User: The target is a DUF1934 domain-containing protein. Its site mixes aromatic and aliphatic side chains on strands with charged groups and flanking loops. How can an antibody Fv cover the greasy parts without leaving polar groups buried and unpartnered?

Target sequence: MKIKIKSLDNFKQNYEKLFELEKIINLEEKKEYHYKDEYGNCKIIDKIDSIEIYRHGEINSKQIFKNNKNTSFTYITTKFRGKYEIFTKKFEKENGKIVLEYDIIHSNEIINSINLEIQLINI

Starting Fv: VH: QITLKESGPTLVKPTQTLTLTCTFSGFSLNTFYLGISWIRQPPGKALEWLASIGFGDLKHNNPSLKSRLTVTKDTSKNQVVLTMTNMDPVDTATYYCARIRQHKYMGGGFDVWGQGTLVTVSS VL: DIQMTQSPSSLSTSVGDRVTITCRASQGISNFLAWYQQKPGKAPKLLIYAASNLQSGVASRFSGSGSGTDFTFTISSLQPEDVATYFCQQDKSVTDTFGQGTKLEIK

Folding the sequences together gives this model.
Amino acid sequence: MKIKIKSLDNFKQNYEKLFELEKIINLEEKKEYHYKDEYGNCKIIDKIDSIEIYRHGEINSKQIFKNNKNTSFTYITTKFRGKYEIFTKKFEKENGKIVLEYDIIHSNEIINSINLEIQLINI
Amino acid sequence: QITLKESGPTLVKPTQTLTLTCTFSGFSLNTFYLGISWIRQPPGKALEWLASIGFGDLKHNNPSLKSRLTVTKDTSKNQVVLTMTNMDPVDTATYYCARIRQHKYMGGGFDVWGQGTLVTVSS
Amino acid sequence: DIQMTQSPSSLSTSVGDRVTITCRASQGISNFLAWYQQKPGKAPKLLIYAASNLQSGVASRFSGSGSGTDFTFTISSLQPEDVATYFCQQDKSVTDTFGQGTKLEIK
């Protein structure tokens, strides 16, 4: 089983990658998807009212998404370090697909806007 | 369209201070994925990174030149300024400004460059 | 500082040939590596970022591979317009460093 991550921002930066899932944890209150990319370990936590995305390794990040709420985003590499807010404008889940539209905010300014799709693919 | 252009003197005497301005358009340094670097290339030699400035208070100078370099920005004018003190004939090079583009999910690079300006240091 | 060593320093080959250039980092850089093309009198142009990702608008004959310390840049079929100097660059550390370049010429 694979997971596809697709992202497009307001500066036309495209990202699309397909990863082998190492582990899926199904609990009543959440689902966890674990995979690796070139930079380390990745974890997506799918909860009823939130999505959390963690990366740990050469890129360390934590992104929290809750519909119509300001949440946190941290991003740390050897070269860059930042803390920001996320405001999620669209939060949809359907049949193994998560669609998020969100703004990244710093000092009350929108500094980027992103469309993110996360999809489970059964080969 | 994304553009960068270097401006400043093309001839400098030894011990003088060089001031170069990078004027850019089509993007803002208010985006945490983006920055501007100054990079020089002596005739027939490798590129050497000098300094970077980016979102917020992000600034870095090459440690080998740290005391000689000052980088500043004016976001209202879309300008970045490099100041380099105590110029010497070995500093003769083409000086570029280039945009740093950091991808959210992976590493990046210098995706857009100015045309460069040759600075000659001689008596 | 992370030292970047390219090989070969120059290369002369024929149109249509496969070209391979290598880059070695003095310490592990994961895939934080970019490749640039520079033509005489011009600024560098980004071709490959994150070791293997083709920059938008770059021809598909260009490719990159590798991770850790050893990286390879390939032109699958050399074209006349590919005459240039090619540089690798690591972007893992705050101090960006470049390879010395590989000058590519046509016989």
């Amino acid at each position: 089983m694979k997971i596809k991550i697709k992202s497009l921002d307001n500066f036309k930066q495209n990202y699309e990658k397909l990863f082998e899932l190492e582990k899926i944890i199904n609990l009543e209150e959440k689902k966890e998807y674990h995979y690796k990319d070139e930079y380390g370990n990745c974890k997506i936590i799918d909860k009823i009212d939130s999505i959390e995305i963690y990366r740990h390794g050469e890129i360390n990040s934590k992104q929290i998404f809750k519909n119509n709420k300001n949440t946190s985003f941290t991003y740390i590499t050897t070269k860059f370090r930042g803390k920001y807010e996320i405001f999620t404008k669209k939060f949809e889940k359907e049949n193994g697909k998560i669609v998020l539209e969100y703004d990244i905010i710093h000092s009350n300014e929108i500094i980027n806007s992103i469309n993110l799709e996360i999809q489970l693919i059964n080969i | 369209q994304i553009t960068l252009k270097e401006s400043g003197p093309t001839l400098v005497k030894p011990t003088q201070t060089l001031t170069l301005t990078c004027t850019f358009s089509g993007f803002s340094l208010n985006t945490f994925y983006l920055g501007i670097s100054w990079i020089r290339q002596p005739p027939g030699k490798a590129l050497e990174w000098l300094a970077s400035i980016g979102f917020g208070d992000l600034k870095h100078n090459n440690p080998s030149l740290k005391s000689r370099l000052t980088v500043t920005k004016d976001t209202s004018k879309n300008q970045v300024v490099l100041t380099m003190t105590n110029m010497d004939p070995v500093d003769t090079a083409t000086y570029y400004c280039a945009r740093i583009r950091q991808h959210k999910y992976m590493g990046g690079g210098f995706d857009v460059w100015g045309q460069g300006t040759l600075v000659t240091v001689s008596s | 500082d992370i030292q970047m060593t390219q090989s070969p320093s120059s290369l002369s080959t024929s149109v249509g040939d496969r070209v391979t250039i290598t880059c070695r980092a003095s310490q592990g850089i994961s895939n934080f590596l970019a490749w640039y093309q520079q033509k005489p009198g011009k600024a560098p142009k980004l071709l490959i970022y994150a070791a293997s990702n083709l920059q938008s608008g770059v021809a598909s004959r260009f490719s990159g591979s590798g991770s850790g310390t050893d990286f390879t840049f390939t032109i699958s079929s050399l074209q006349p317009e590919d005459v240039a100097t090619y540089f690798c660059q690591q972007d893992k550390s705050v101090t960006d460093t470049f390879g010395q370049g590989t000058k590519l010429e046509i016989k």

Expert: We can compare each variant with the current lead, the best design so far. All structures and binding outcomes here are predictions, with no experimental measurements behind them. Numbering is sequential along each chain and follows no antibody scheme.

User: Trial 1 makes two light-chain substitutions, N to T at position 31 and F to Y at position 32. N31 rests against target E38 and Y39, and F32 against target Y39, E58 and I59. Does the pair sacrifice binding strength?

Expert: Yes, predicted strength is sacrificed, so the starting design remains the current lead. The variant cannot be placed reliably on the target, which leaves its contacts unknown, and neither substitution can be blamed alone.

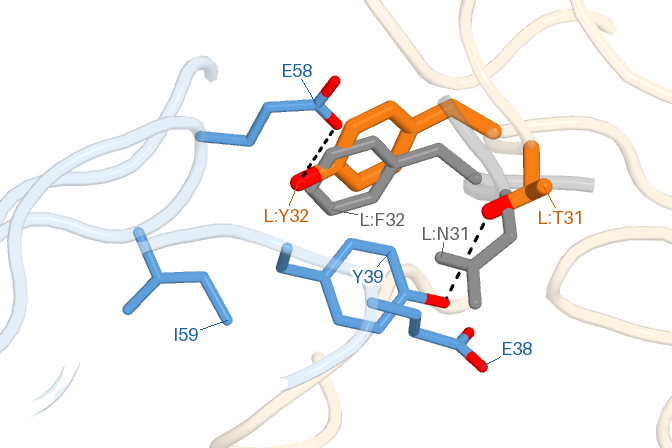
Light-chain N to T at position 31 and F to Y at position 32, with old side chains gray, new ones orange, and target E38, Y39, E58 and I59 blue. In every panel, a dashed line is a polar contact in that particular model; the text counts only contacts that most of the models share.

User: Trial 2 is heavy-chain K to I at position 104, in CDR-H3. The lysine hydrogen-bonds to target Q63 and Y102 and touches F73 and I114, while its backbone bonds to R55. Tell me whether the variant gains or loses affinity.

Expert: It gains predicted affinity and becomes the current lead. Isoleucine keeps the backbone bond to target R55 and the contact with I114, giving up both side-chain hydrogen bonds. Those bonds may not have repaid the cost of burying a charge among largely nonpolar neighbours.

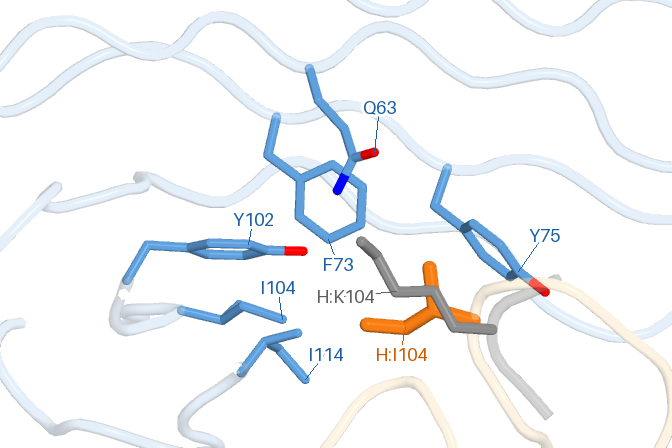
Heavy-chain K to I at position 104, with target Q63, F73, Y75, Y102 and I114.

User: Trial 3 combines heavy-chain Y to N at position 33 with light-chain N to A at position 31. The tyrosine touches target F11 and N112 and hydrogen-bonds to the I111 backbone. Light-chain N31 touches target E38 and bonds to Y39. How's binding affected?

Expert: Positively, by prediction, and both substitutions carry forward. Heavy-chain N33 only grazes target F80. Light-chain A31 still meets target E38 and Y39, bonding to the latter through its backbone. Smaller side chains may let both loops settle more comfortably, but their contributions cannot be separated.

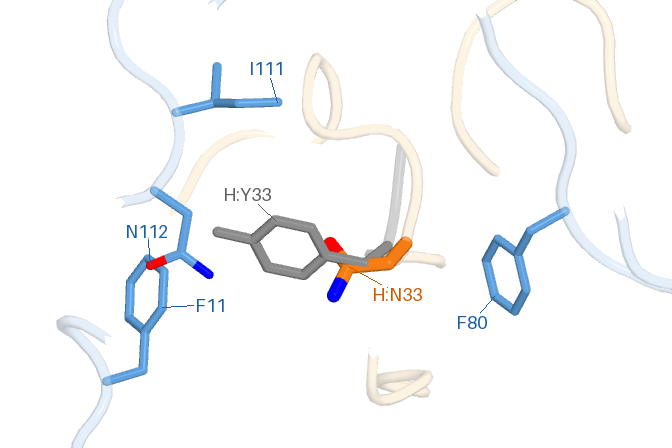
Heavy-chain Y to N at position 33, with target F11, F80, I111 and N112.

User: Trial 4 is light-chain F to I at position 32, where the CDR-L1 ring lies against target Y39 and E58. Categorise it: affinity-enhancing, affinity-reducing or affinity-neutral.

Expert: Affinity-reducing in the prediction, so phenylalanine stays. Isoleucine reaches the same two residues, but light-chain A31 loses its backbone bond to target Y39. A flat ring probably fits beside that tyrosine better than a branched chain does.

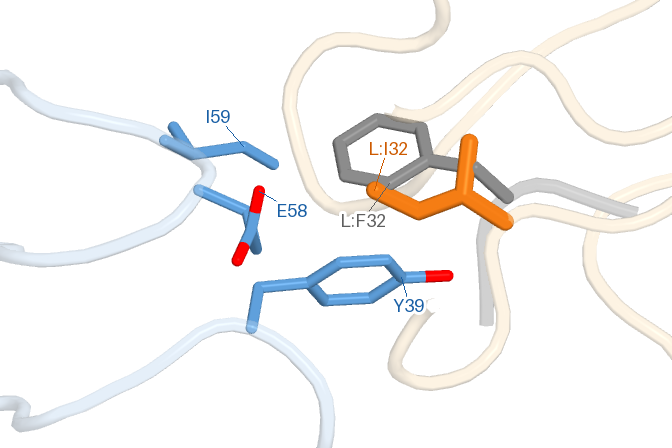
Light-chain F to I at position 32, with target Y39, E58 and I59.

User: Trial 5 is heavy-chain F to V at position 32, in CDR-H1. This ring sits among target F73, Y75, Y84 and I111. I'm curious whether the substitution leaves the target bound more firmly than the current lead does.

Expert: No, less firmly, as modelled. Of those four partners, valine reaches only Y84. It is hydrophobic but apparently too short to fill this aromatic cluster, and phenylalanine is retained.

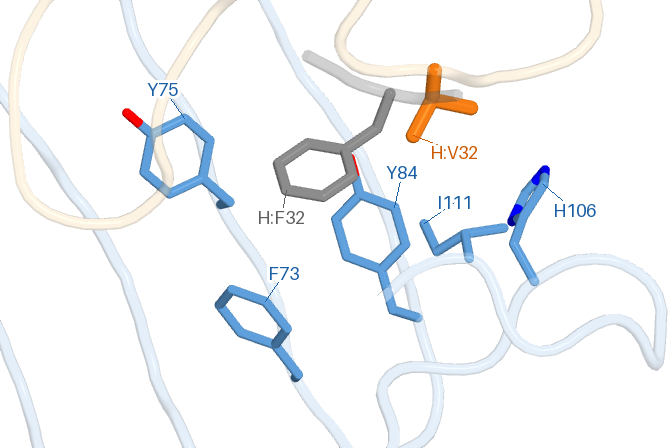
Heavy-chain F to V at position 32, with target F73, Y75, Y84 and I111.

User: Trial 6 pairs heavy-chain G to A at position 35 with light-chain D to H at position 91. The glycine scarcely reaches target F80, and the aspartate just brushes target K79. Relative to the current lead, is this a tighter or a looser binder?

Expert: Tighter, by prediction, and both substitutions enter the current lead. Alanine's methyl group rests on target F80, plausibly filling a small gap, while histidine remains marginal to K79. Heavy-chain F32 also gains contact with target I104 and a backbone-to-backbone hydrogen bond with target I111. This trial alone cannot divide the credit.

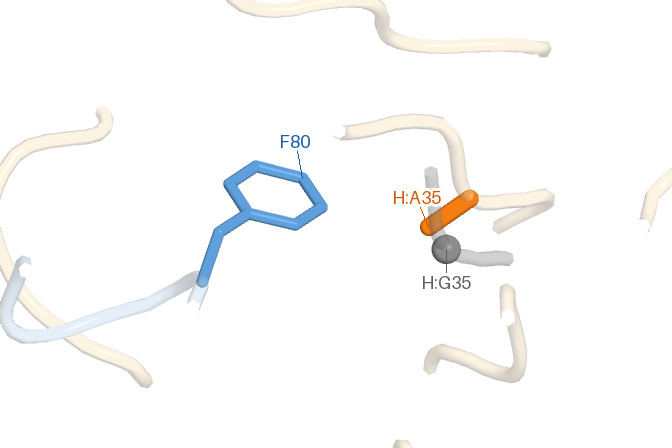
Heavy-chain G to A at position 35, with target F80.

User: Trial 7 is light-chain H to D at position 91, restoring aspartate where the CDR-L3 histidine skims target K79. Does this sacrifice binding strength?

Expert: Yes, computed strength falls, so histidine contributes in its own right and stays. Aspartate hardly meets target K79 despite their opposite charges, and the local contacts do not explain the result. The effect may be indirect, since heavy-chain N33 loses its hold on target Y75 and F80.

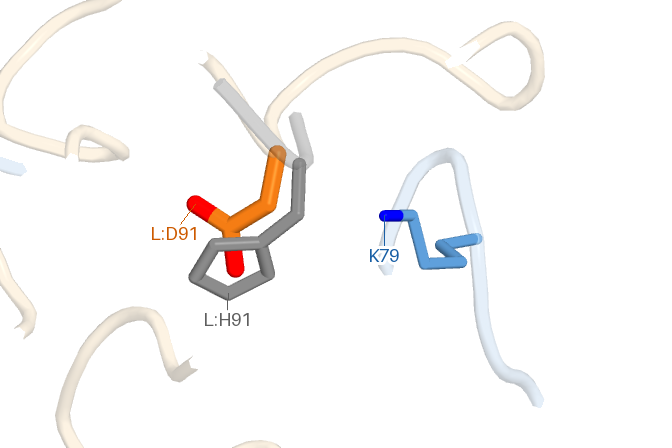
Light-chain H to D at position 91, with target K79.

User: Trial 8 is heavy-chain G to S at position 107, in CDR-H3. The glycine backbone hydrogen-bonds to target Y39. Tell me whether this variant gains or loses affinity.

Expert: It loses a great deal of predicted affinity, so glycine stays. Serine keeps the backbone bond and adds both packing and another hydrogen bond to target Y39. However, heavy-chain F32 and N33 lose their bonds to target I111 and Y75, respectively. Glycine may permit a loop shape or close approach that the wider interface depends on.

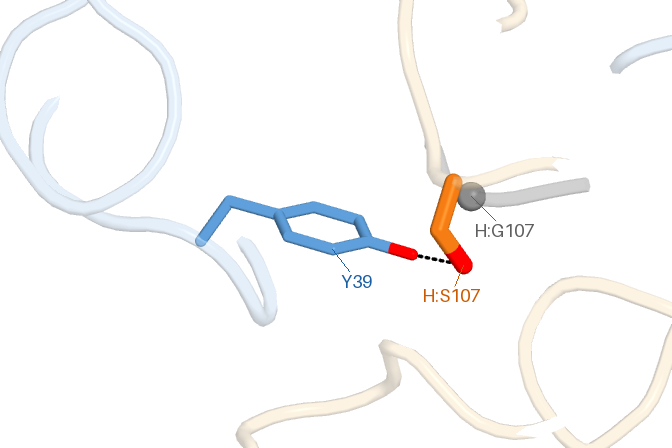
Heavy-chain G to S at position 107, with target Y39.

User: Trial 9 makes two heavy-chain substitutions, L to Q at position 58 and M to P at position 106. The leucine leans on target F80, and the methionine on target Y15 and Y39. How's binding affected?

Expert: Very negatively, in the prediction, and neither is kept. Glutamine trades the F80 contact for a hydrogen bond to the target R81 backbone, while proline still touches both tyrosines. Uncovering F80 could be costly, as could constraining CDR-H3 with proline, but neither effect is isolated.

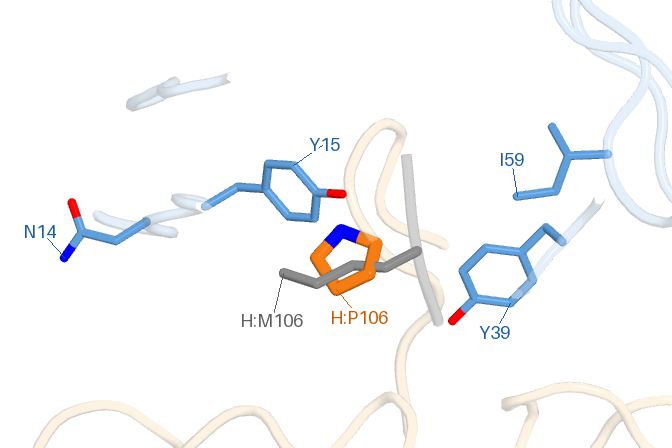
Heavy-chain M to P at position 106, with target N14, Y15, Y39 and I59.

User: Trial 10 is heavy-chain H to N at position 103. This CDR-H3 histidine lies against target Q13 and Y15, and its backbone bonds to Y75. Is the substitution affinity-enhancing, affinity-reducing or affinity-neutral?

Expert: Affinity-reducing, as computed, so histidine remains. Asparagine keeps the backbone bond and hydrogen-bonds to target Q13, but no longer meets Y15. A small amide seems a poor replacement for a ring beside that tyrosine.

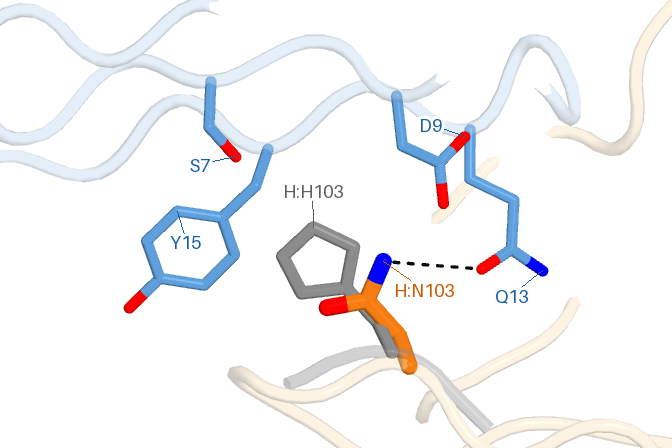
Heavy-chain H to N at position 103, with target S7, D9, Q13 and Y15.

User: Trial 11 is heavy-chain Q to D at position 102. The glutamine hydrogen-bonds to target Y75 and T77 and touches F80. I'd appreciate your insight on whether this leaves the target bound more firmly.

Expert: No, it is predicted to be bound far less firmly, and glutamine stays. Aspartate retains the contacts with target Y75 and F80 but loses the bond to T77. It is probably too short to bridge both hydroxyls, and its charge may be costly beside F80.

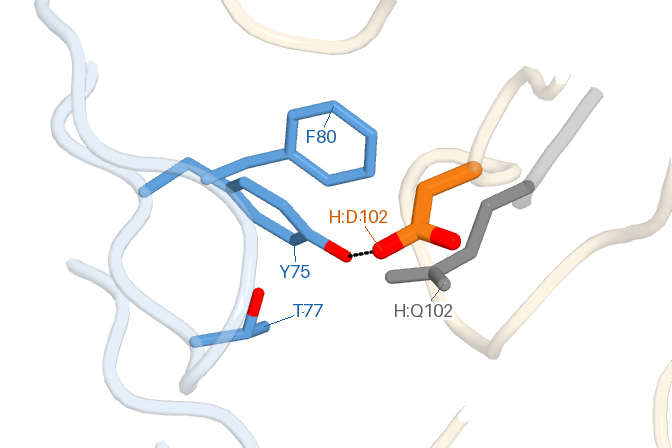
Heavy-chain Q to D at position 102, with target Y75, T77 and F80.

User: Trial 12 is heavy-chain N to R at position 30, where the CDR-H1 asparagine hydrogen-bonds to target E109. Is this variant tighter or looser than the current lead?

Expert: Neither; expected affinity is about the same, and asparagine stays. Arginine lies against target E109 and forms a salt bridge with it. That attraction may be offset by the cost of shedding water and immobilising a long side chain.

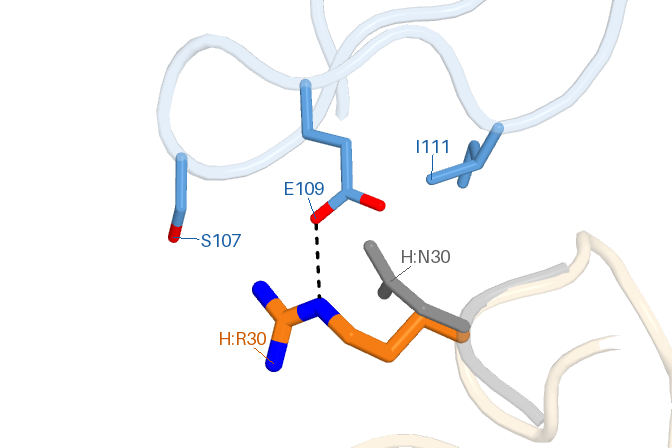
Heavy-chain N to R at position 30, with target S107, E109 and I111.

User: Trial 13 is heavy-chain F to L at position 55, in CDR-H2. The ring contacts target Y84, H106 and I111. Does this sacrifice binding strength?

Expert: No, predicted strength improves, and this becomes the current lead. Leucine keeps target H106 and I111 while letting go of Y84. Elsewhere, heavy-chain R101 exchanges a salt bridge with target D9 for a bond to the F11 backbone, and light-chain S30 gains one to the target E38 backbone. The smaller hydrophobe may allow the whole Fv to seat better.

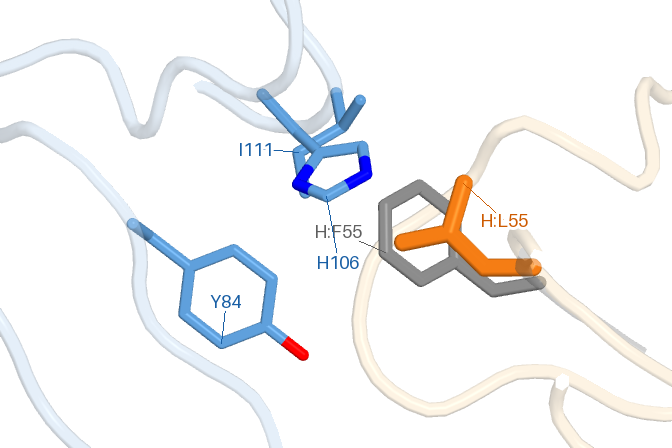
Heavy-chain F to L at position 55, with target Y84, H106 and I111.

User: Trial 14 is heavy-chain H to K at position 103. In the current lead, histidine hydrogen-bonds to target S7, besides its contacts with Q13, Y15 and Y75. Tell me whether the variant gains or loses affinity.

Expert: It loses modelled affinity and is set aside. Lysine keeps target Q13 and Y75 and bonds to the N14 backbone, but gives up S7 and Y15. Asparagine also loses Y15, which suggests that the ring's fit there matters more than a replacement hydrogen bond.

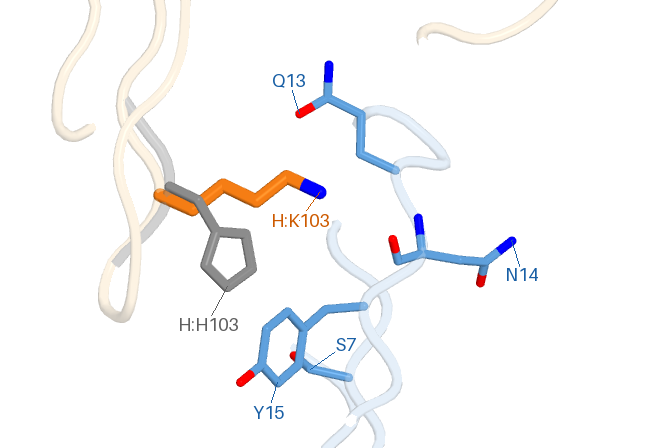
Heavy-chain H to K at position 103, with target S7, Q13, N14 and Y15.

User: Trial 15 is light-chain V to W at position 94, in CDR-L3. Valine touches target T78, and its backbone bonds to K79. How's binding affected?

Expert: It isn't, really, according to the prediction, so valine remains. Tryptophan spreads over target K79 and F80 and bonds to the K79 backbone, but leaves T78. The extra bulk seems to exchange one set of contacts for another of similar worth.

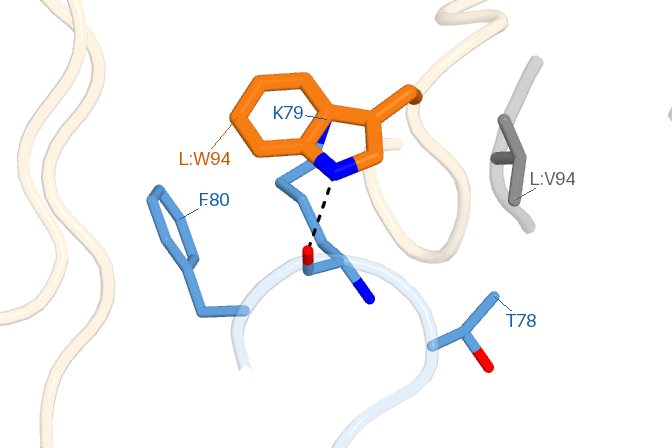
Light-chain V to W at position 94, with target T78, K79 and F80.

User: Trial 16 is heavy-chain H to Y at position 60, where the CDR-H2 histidine hydrogen-bonds to the target K79 backbone. Categorise it: affinity-enhancing, affinity-reducing or affinity-neutral.

Expert: Affinity-neutral, as predicted, and the current lead stands. Tyrosine bonds to the same backbone and also rests against K79. Either polar ring apparently serves, with the added contact worth little.

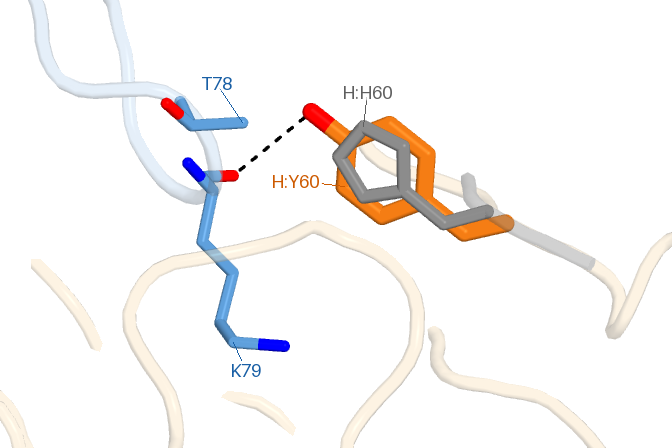
Heavy-chain H to Y at position 60, with target T78 and K79.

User: Which design comes out best overall?

Expert: The trial 13 design, which is predicted to bind far better than the start and has a confidently modelled interface. Its heavy chain carries Y to N at position 33, G to A at position 35, F to L at position 55 and K to I at position 104. Its light chain carries N to A at position 31 and D to H at position 91.

Final Fv: VH: QITLKESGPTLVKPTQTLTLTCTFSGFSLNTFNLAISWIRQPPGKALEWLASIGLGDLKHNNPSLKSRLTVTKDTSKNQVVLTMTNMDPVDTATYYCARIRQHIYMGGGFDVWGQGTLVTVSS VL: DIQMTQSPSSLSTSVGDRVTITCRASQGISAFLAWYQQKPGKAPKLLIYAASNLQSGVASRFSGSGSGTDFTFTISSLQPEDVATYFCQQHKSVTDTFGQGTKLEIK

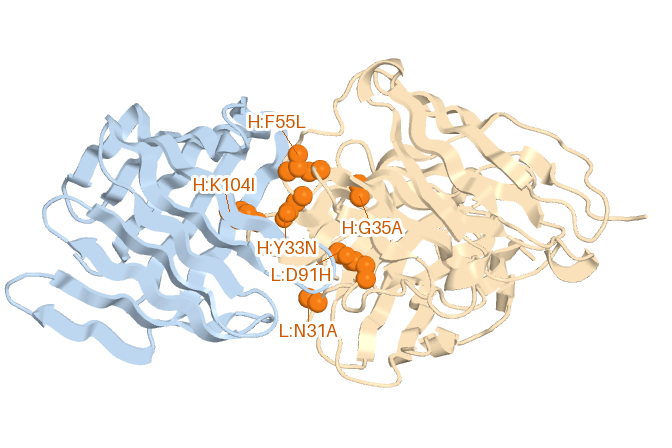
The whole final complex, with the target pale blue, the binder pale orange and side chains that differ from the start as orange spheres.

User: What does this target want from a binder?

Expert: The predictions favor hydrophobic side chains sized to their surroundings. On the heavy chain, that means a ring at 32 for the cluster around target F73, Y75 and Y84, leucine at 55 against target H106 and I111, and isoleucine over lysine at 104. On the light chain, they favor F32 beside target Y39, and H91 over aspartate.

In CDR-H3, they favor the neutral amide of Q102 bridging target Y75 and T77, the ring of H103 against target Y15, and glycine at 107. Heavy-chain N33, A35 and L58 surround target F80, while heavy-chain M106 and light-chain A31 meet target Y39, though support for these five comes only from paired substitutions.

A salt bridge at heavy-chain 30, or more bulk at heavy-chain 60 or light-chain 94, brings no clear predicted benefit. The predictions argue against removing the well-fitted rings, placing charge at heavy-chain 102 or 104, and adding local hydrogen bonds at the expense of the wider fit.